# Mutations in a minibinder against an aminomethyltransferase folate-binding domain-containing protein

The target is an Actinomycetota aminomethyltransferase folate-binding domain-containing protein, or possibly one domain of it: MKNIKITHSLLVEGDEAIEFIESLISLDPEEGTFKTSFLLKPDGKIGHWFVIQKLEKNLNIFQSKEQLEEIKTSLEFYKIRTKCTLGIVEDERYIKVKINKDTFNFLETPDQENLLSWKELAILLELPLPEIIEEGLLPNETKWLDIMVDFNKGCFLGQEQASRVKFRGRPRRLLTSKGDSQELIKI

The starting design is a 66-residue minibinder: GYYTPAEHLAIAEDYVKEGTKRALLQAINTYKWYAKVFGEEGDPERERRTLRLLEAAEAMFARKFQ

A model of the two together, with the target as the first chain:
Amino acid sequence: MKNIKITHSLLVEGDEAIEFIESLISLDPEEGTFKTSFLLKPDGKIGHWFVIQKLEKNLNIFQSKEQLEEIKTSLEFYKIRTKCTLGIVEDERYIKVKINKDTFNFLETPDQENLLSWKELAILLELPLPEIIEEGLLPNETKWLDIMVDFNKGCFLGQEQASRVKFRGRPRRLLTSKGDSQELIKI
Amino acid sequence: GYYTPAEHLAIAEDYVKEGTKRALLQAINTYKWYAKVFGEEGDPERERRTLRLLEAAEAMFARKFQ
Repeated sequence: MKNIKITHSLLVEGDEAIEFIESLISLDPEEGTFKTSFLLKPDGKIGHWFVIQKLEKNLNIFQSKEQLEEIKTSLEFYKIRTKCTLGIVEDERYIKVKINKDTFNFLETPDQENLLSWKELAILLELPLPEIIEEGLLPNETKWLDIMVDFNKGCFLGQEQASRVKFRGRPRRLLTSKGDSQELIKI
Repeated sequence: GYYTPAEHLAIAEDYVKEGTKRALLQAINTYKWYAKVFGEEGDPERERRTLRLLEAAEAMFARKFQ
């Protein structure tokens, strides 16, 4: 129903591209599918969220161009003599978001109508806007912890703190969209 | 609920002992993070100790996986 225009992607390619990215992100993409994942900071707080696609030996990361530049900077900070390259490239694709009560997913679509900006998508999904990320929040302070974080995969950045808070059961705050803005509401 | 910095650094030390490529990368990133945090807090002694751990882990990574 709602579509997003992808104008740029962060392309990660090279012999160690998949190994590198999957050592950092909270949910790994399956070949050819679109997944939504976090890059956490080592303290377990959300650093970034994005849509990601794995194709053979490469990964494409999707977000607004501004956010892709920040994601690239963060990934370069964590890159340790790794045989891969990161580049922001032009793209022209459309993806459709499907949302139900307990999950959401993306599919590539030829449909170019009913476009959301990345900000509007964040509001719709109740995923953090940049100012909320700056304020600081944990993945369990979103409603999507169980679909965006895979605690059964191999190690990923920030897993230790994220796992510890999940073990405690429930968060004290929850990210909530209100109109065109967001806040963390105590619950 | 959080691990303290000391607890988290102890987990990183366990990753170094494990010594797999992925574990060592996690340790290195933990050390980089806390060195940055301690520097920003104006704690040069903890920063310097963490940077020594980082340097040792990076040397191990280079020997084993470069």

The target site combines helical stretches around S23, Y78 and E160 with loops bearing P42, I80 and C155 to L157. The binder's N-terminal loop and helix 1 face the target's E160 region, while helix 2 covers most of the remainder. All structures and binding outcomes here come from computation, not measurement.

## 1. Y3F

Binder Y3, in the N-terminal loop, rests against target E160, Q161 and R164 and makes a backbone hydrogen bond to Q161. Against the starting design, Y3F is predicted to give a far poorer binder, and it is dropped.

The candidate cannot be placed reliably on the target, so no contacts explain why removing one hydroxyl costs so much.

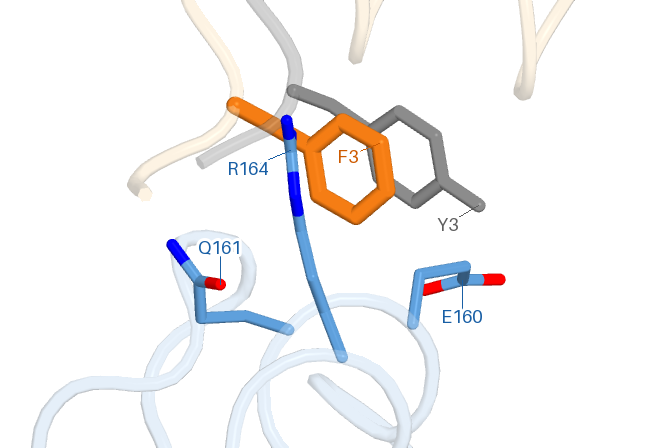
Y3F, with the old side chain in gray, the new one in orange and target E160, Q161 and R164 in blue. These views use one predicted model apiece and draw its polar contacts as dashes; a bond that most other predictions lack is treated as absent in the text.

## 2. Y3F/Y15H

The same loop mutation is paired with one in helix 1, where binder Y15 touches and hydrogen-bonds to target E160. The computed effect on binding is strongly unfavorable, and the starting design stays.

Binder F3 keeps the tyrosine's contacts. H15 still bonds to target E160 but no longer packs against it, and binder H8 loses its bond to that glutamate. Y3F alone is already very costly, so the share due to Y15H is unknown.

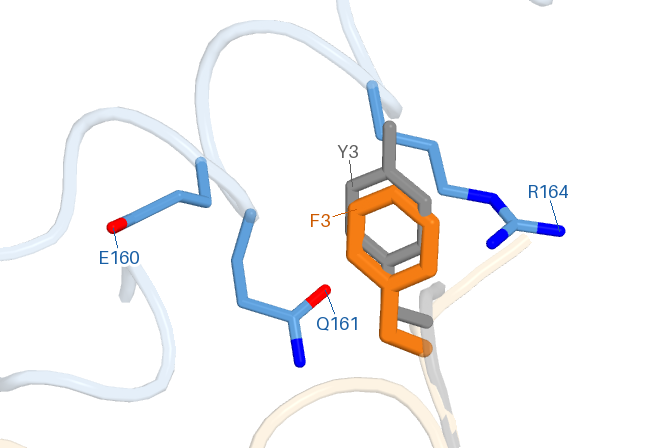
Y3F beside target E160, Q161 and R164.

## 3. Y3L/D14N

Binder Y3 lies against target E160, Q161 and R164, whereas D14 in helix 1 has no persistent partner. With Y3L/D14N installed, the binder is expected to be far superior to the start, and it becomes the best design so far.

L3 retains the tyrosine's contacts, and N14 stays out of steady contact. Binder Y15 gains a hydrogen bond to target Q159, binder H8 trades its bond to target E160 for packing against D43, and binder N29 leaves target L157. Leucine may fit the aliphatic stems of its polar neighbors better than a ring does, although the charge removed by D14N could also contribute.

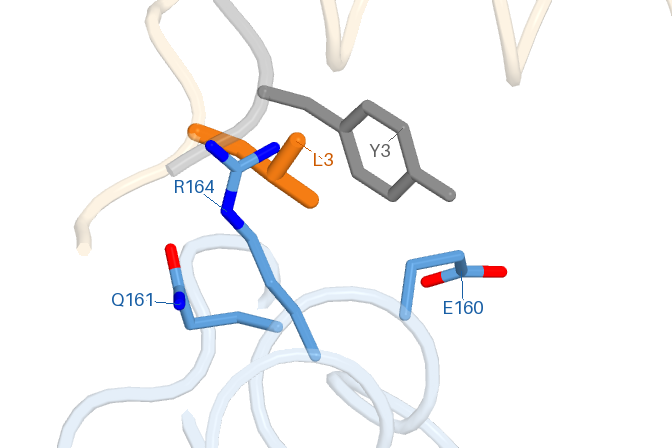
Y3L beside target E160, Q161 and R164.

## 4. I11N

In helix 1, binder I11 leans on target E160. The I11N variant's predicted affinity is higher than that of the best design so far, and the mutation is carried forward.

N11 touches the same glutamate, while binder W33 gains contact with target D43 and binder Y2 loses target K45. An amide plausibly suits a neighboring carboxylate better than a hydrocarbon does, though no new hydrogen bond appears.

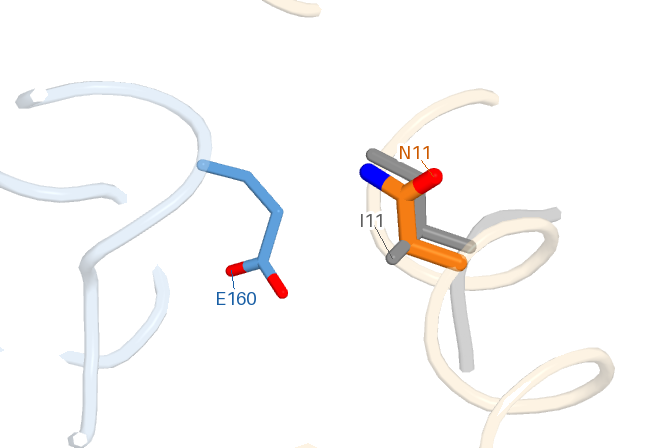
I11N next to target E160.

## 5. H8S

Binder H8, also in helix 1, sits against target D43. The computed comparison puts H8S about level with the best design so far, and histidine stays.

S8 only grazes target P42. Binder E7 gains a salt bridge with target R164, and binder G1 loses a backbone hydrogen bond to target Q161. Either these shifts offset one another or the histidine contributes little.

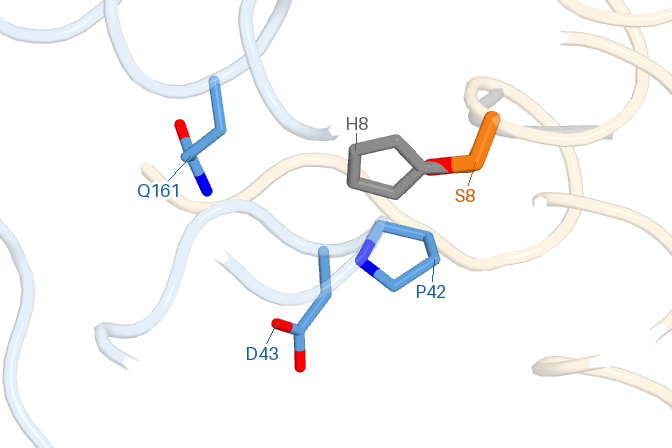
H8S with target P42, D43 and Q161.

## 6. L3K

Binder L3 nestles against target E160, Q161 and R164. The L3K variant is predicted to be less able to bind, and it is set aside.

K3 keeps the backbone bond to target Q161 but packs only against R164. Among other shifts, binder Y15 loses its bond to target Q159. A flexible, charged chain probably covers this patch less well than leucine.

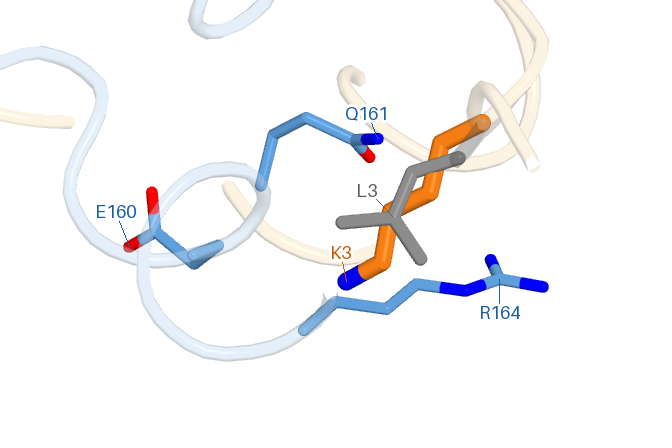
L3K beside target E160, Q161 and R164.

## 7. N29Y

Binder N29, in helix 2, contacts target Y78. Against the best design so far, N29Y is predicted to give a better binder, and it is kept.

Y29 hydrogen-bonds to target S23 and packs against S23, L24, Y78 and L157, while binder K21 adds packing against target E19. The ring likely fills a largely hydrophobic space that asparagine cannot span, with its hydroxyl suited to the polar edge.

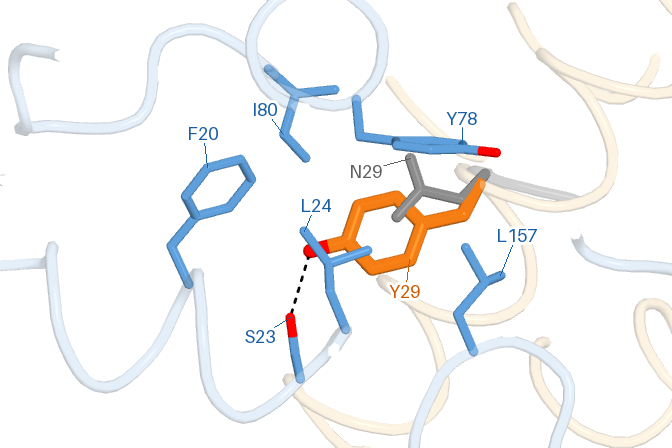
N29Y among target F20, S23, L24, Y78, I80 and L157.

## 8. R22Y/E58R

Binder R22, in helix 2, hydrogen-bonds to the backbone of target E22 and C155 and touches S23, G154 and C155, close to the like-charged K153. Binder E58, in helix 3, skims target I80. The modelled effect of R22Y/E58R on binding is roughly neutral, and neither mutation is retained.

Y22 instead touches and bonds to target E19. Binder R58 packs against target I80 but approaches the positive R81. One possible repulsion replaces another, and gains and losses may cancel.

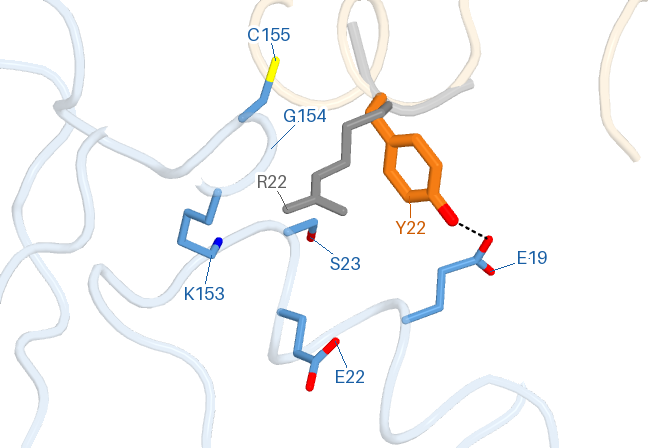
R22Y with target E19, E22, S23, K153, G154 and C155.

## 9. Q26F/Y29Q

In helix 2, binder Q26 hydrogen-bonds to the backbone of target S23 and L157 and touches C155 and F156. Binder Y29 spans target S23, L24, Y78 and L157. With Q26F/Y29Q installed, the binder is expected to be inferior, and both mutations are dropped.

F26 lies against target F156 and L157 without hydrogen bonds. Binder Q29 reaches only target Y78, touching it and bonding to its backbone, and binder K21 loses its salt bridge to target E19. Lost bonds at position 26, reduced packing at 29, or both could be responsible.

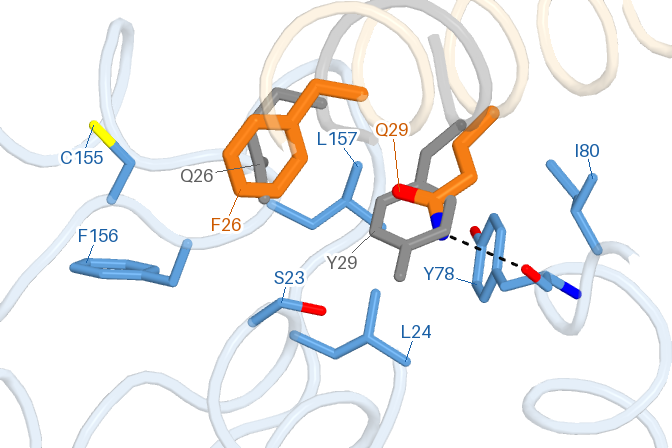
Q26F/Y29Q with target S23, L24, Y78, C155, F156 and L157.

## 10. A23E

Binder A23, in helix 2, makes marginal contact with target C155. The A23E variant's predicted affinity is about the same as that of the best design so far, so alanine stays.

The glutamate is just as peripheral, which suggests that this position contributes little.

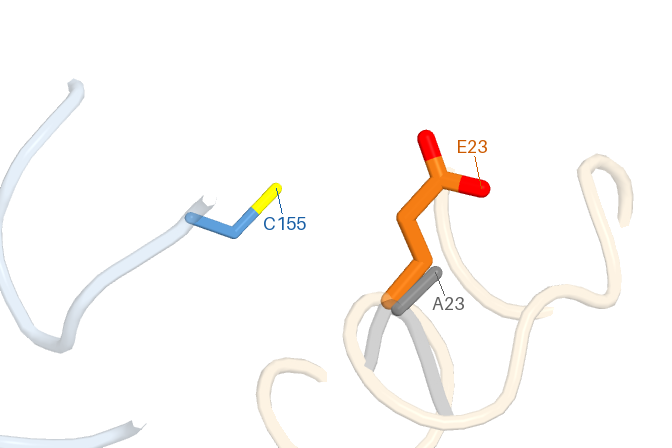
A23E near target C155.

## 11. E18R

Binder E18, in helix 1, has no lasting contact with the target. In the computed comparison, E18R comes out essentially equivalent, and it is not adopted.

R18 merely brushes target C155, probably too far toward the rim for the charge reversal to matter.

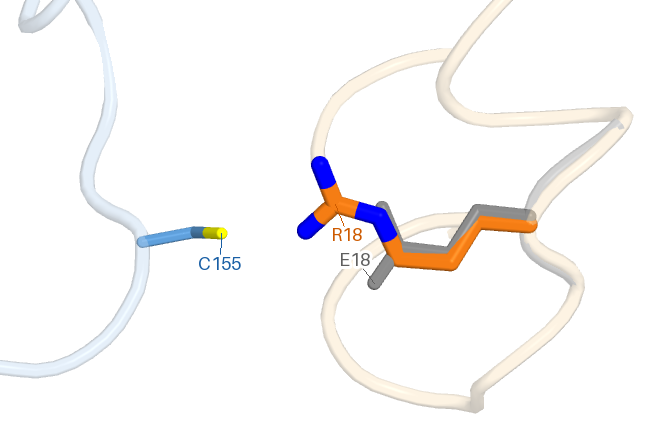
E18R near target C155.

## 12. Y29L/Y34R

Binder Y29 bonds to target S23 and also contacts L24, Y78 and L157. Further along helix 2, binder Y34 grazes target P42 and D43. The Y29L/Y34R variant is predicted to be far less able to bind, and it is discarded.

L29 touches target Y78, I80 and L157 but gives up S23 and L24, and binder R34 finds no steady partner. The N-terminal loop also shifts, losing backbone bonds to target Q161 and R164 while gaining other contacts. Removing Y29 plausibly accounts for part of the decline, but the two mutations cannot be separated.

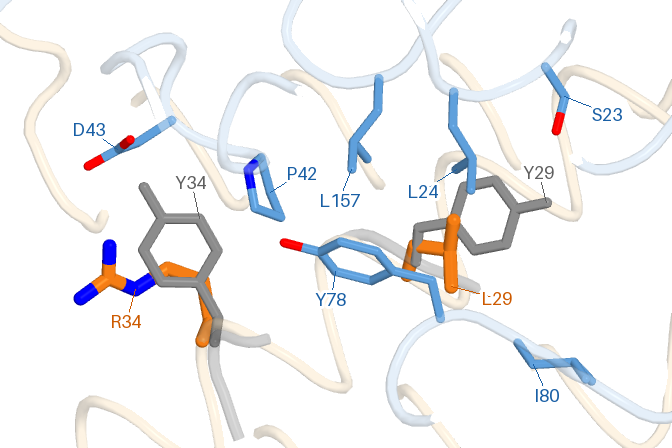
Y29L/Y34R with target S23, L24, P42, D43, Y78, I80 and L157.

## 13. L3I/E58K

Binder L3 contacts target E160, Q161 and R164, and binder E58 scarcely reaches target I80. Against the best design so far, L3I/E58K is predicted to leave binding about unchanged, and it is not carried forward.

I3 reproduces the leucine's contacts, and K58 has no stable partner. Binder G1 and K32 each lose a hydrogen bond without evident net cost. Position 3 appears to accept either branched aliphatic residue.

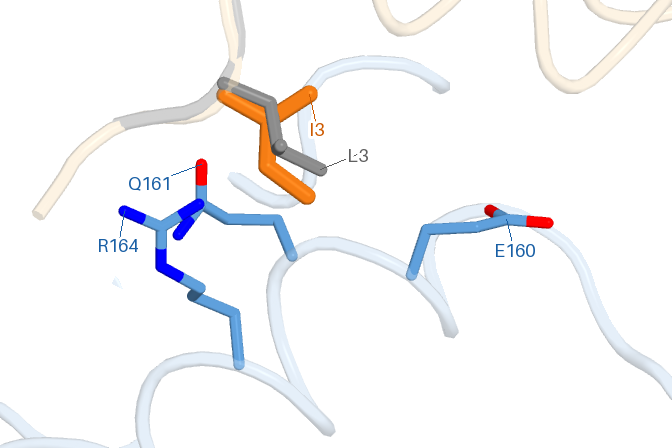
L3I beside target E160, Q161 and R164.

## 14. Y15F

Binder Y15 hydrogen-bonds to target Q159 and E160 and rests against the latter. The computed effect of Y15F on binding is negligible, and tyrosine stays.

F15 loses both bonds but packs against target C155 and E160. The hydroxyl seems dispensable, perhaps because its bonds only replace ones otherwise made with water.

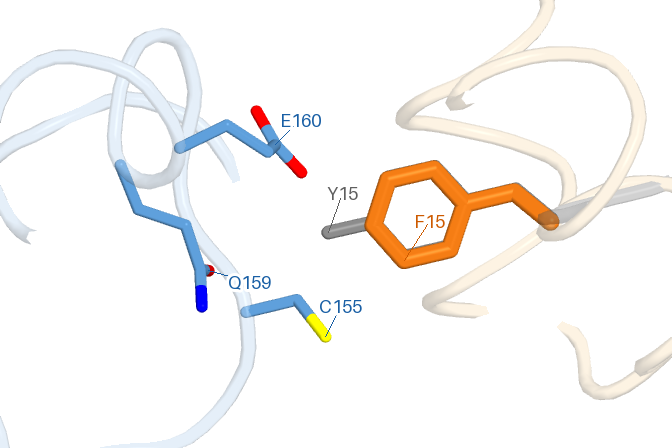
Y15F with target C155, Q159 and E160.

## 15. K32R

Binder K32, in helix 2, lies along target F77 and hydrogen-bonds to the backbone of F77 and K79. With K32R installed, the binder is expected to be roughly equivalent, so lysine remains.

R32 makes the same contacts, suggesting that either long, positive donor can serve these backbone carbonyls.

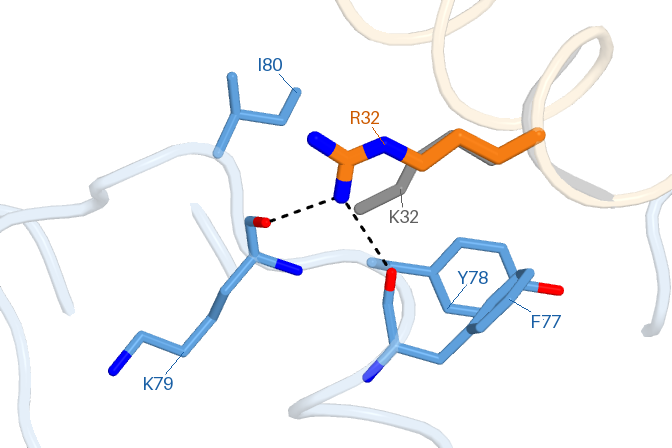
K32R with target F77, Y78, K79 and I80.

## 16. Q26R

Binder Q26 bridges the backbone of target S23 and L157 while touching C155 and F156. The Q26R variant's predicted affinity is lower than that of the best design so far, and glutamine stays.

R26 bonds to the backbone of target F156, packs against F156 and L157, and forms a salt bridge with E160. Binder R22 loses contact with target G154. The new charge pair apparently does not make up for the amide's two backbone bonds.

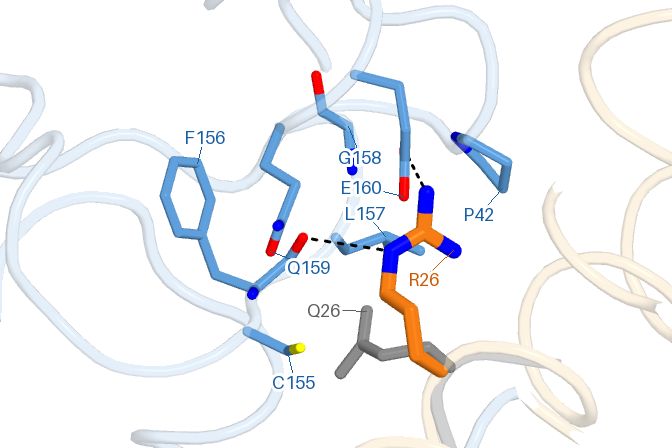
Q26R with target C155, F156, L157 and E160.

## Final design

The best design overall is Y3L/I11N/D14N/N29Y, which has a confidently modelled interface and is predicted to bind far better than the start: GYLTPAEHLANAENYVKEGTKRALLQAIYTYKWYAKVFGEEGDPERERRTLRLLEAAEAMFARKFQ

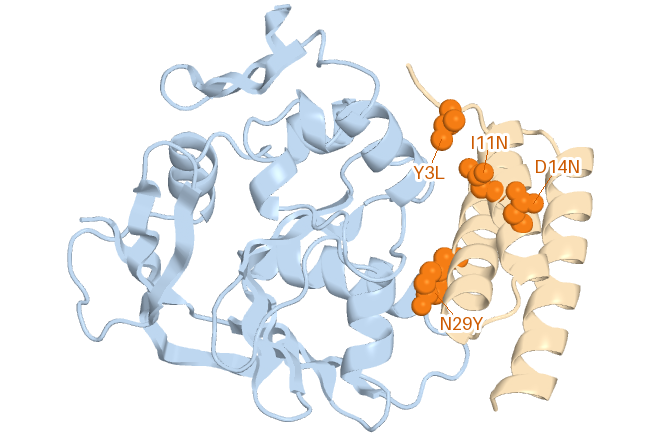
The final complex, with the target in pale blue, the binder in pale orange and the side chains that differ from the start as orange spheres.

## What the target wants from a binder

The predictions point to binder positions 3, 26 and 29 as the main supports of the interface. They favor leucine or isoleucine at 3, against target E160, Q161 and R164. At 26 they favor glutamine, bonded to the backbone of target S23 and L157, and at 29 a tyrosine that reaches target S23, L24, Y78 and L157. Beside target E160, binder position 11 does better with polar asparagine than with isoleucine.

Binder position 15 accepts tyrosine or phenylalanine, and 32 accepts lysine or arginine. The mutations tried at 8, 18, 22, 23 and 58 make little predicted difference, although 22 and 58 change only in double mutants.

The predictions disfavor phenylalanine or lysine at 3 and arginine at 26. On the weaker evidence of paired mutations, they also argue against phenylalanine at 26 and against giving up the tyrosine at 29.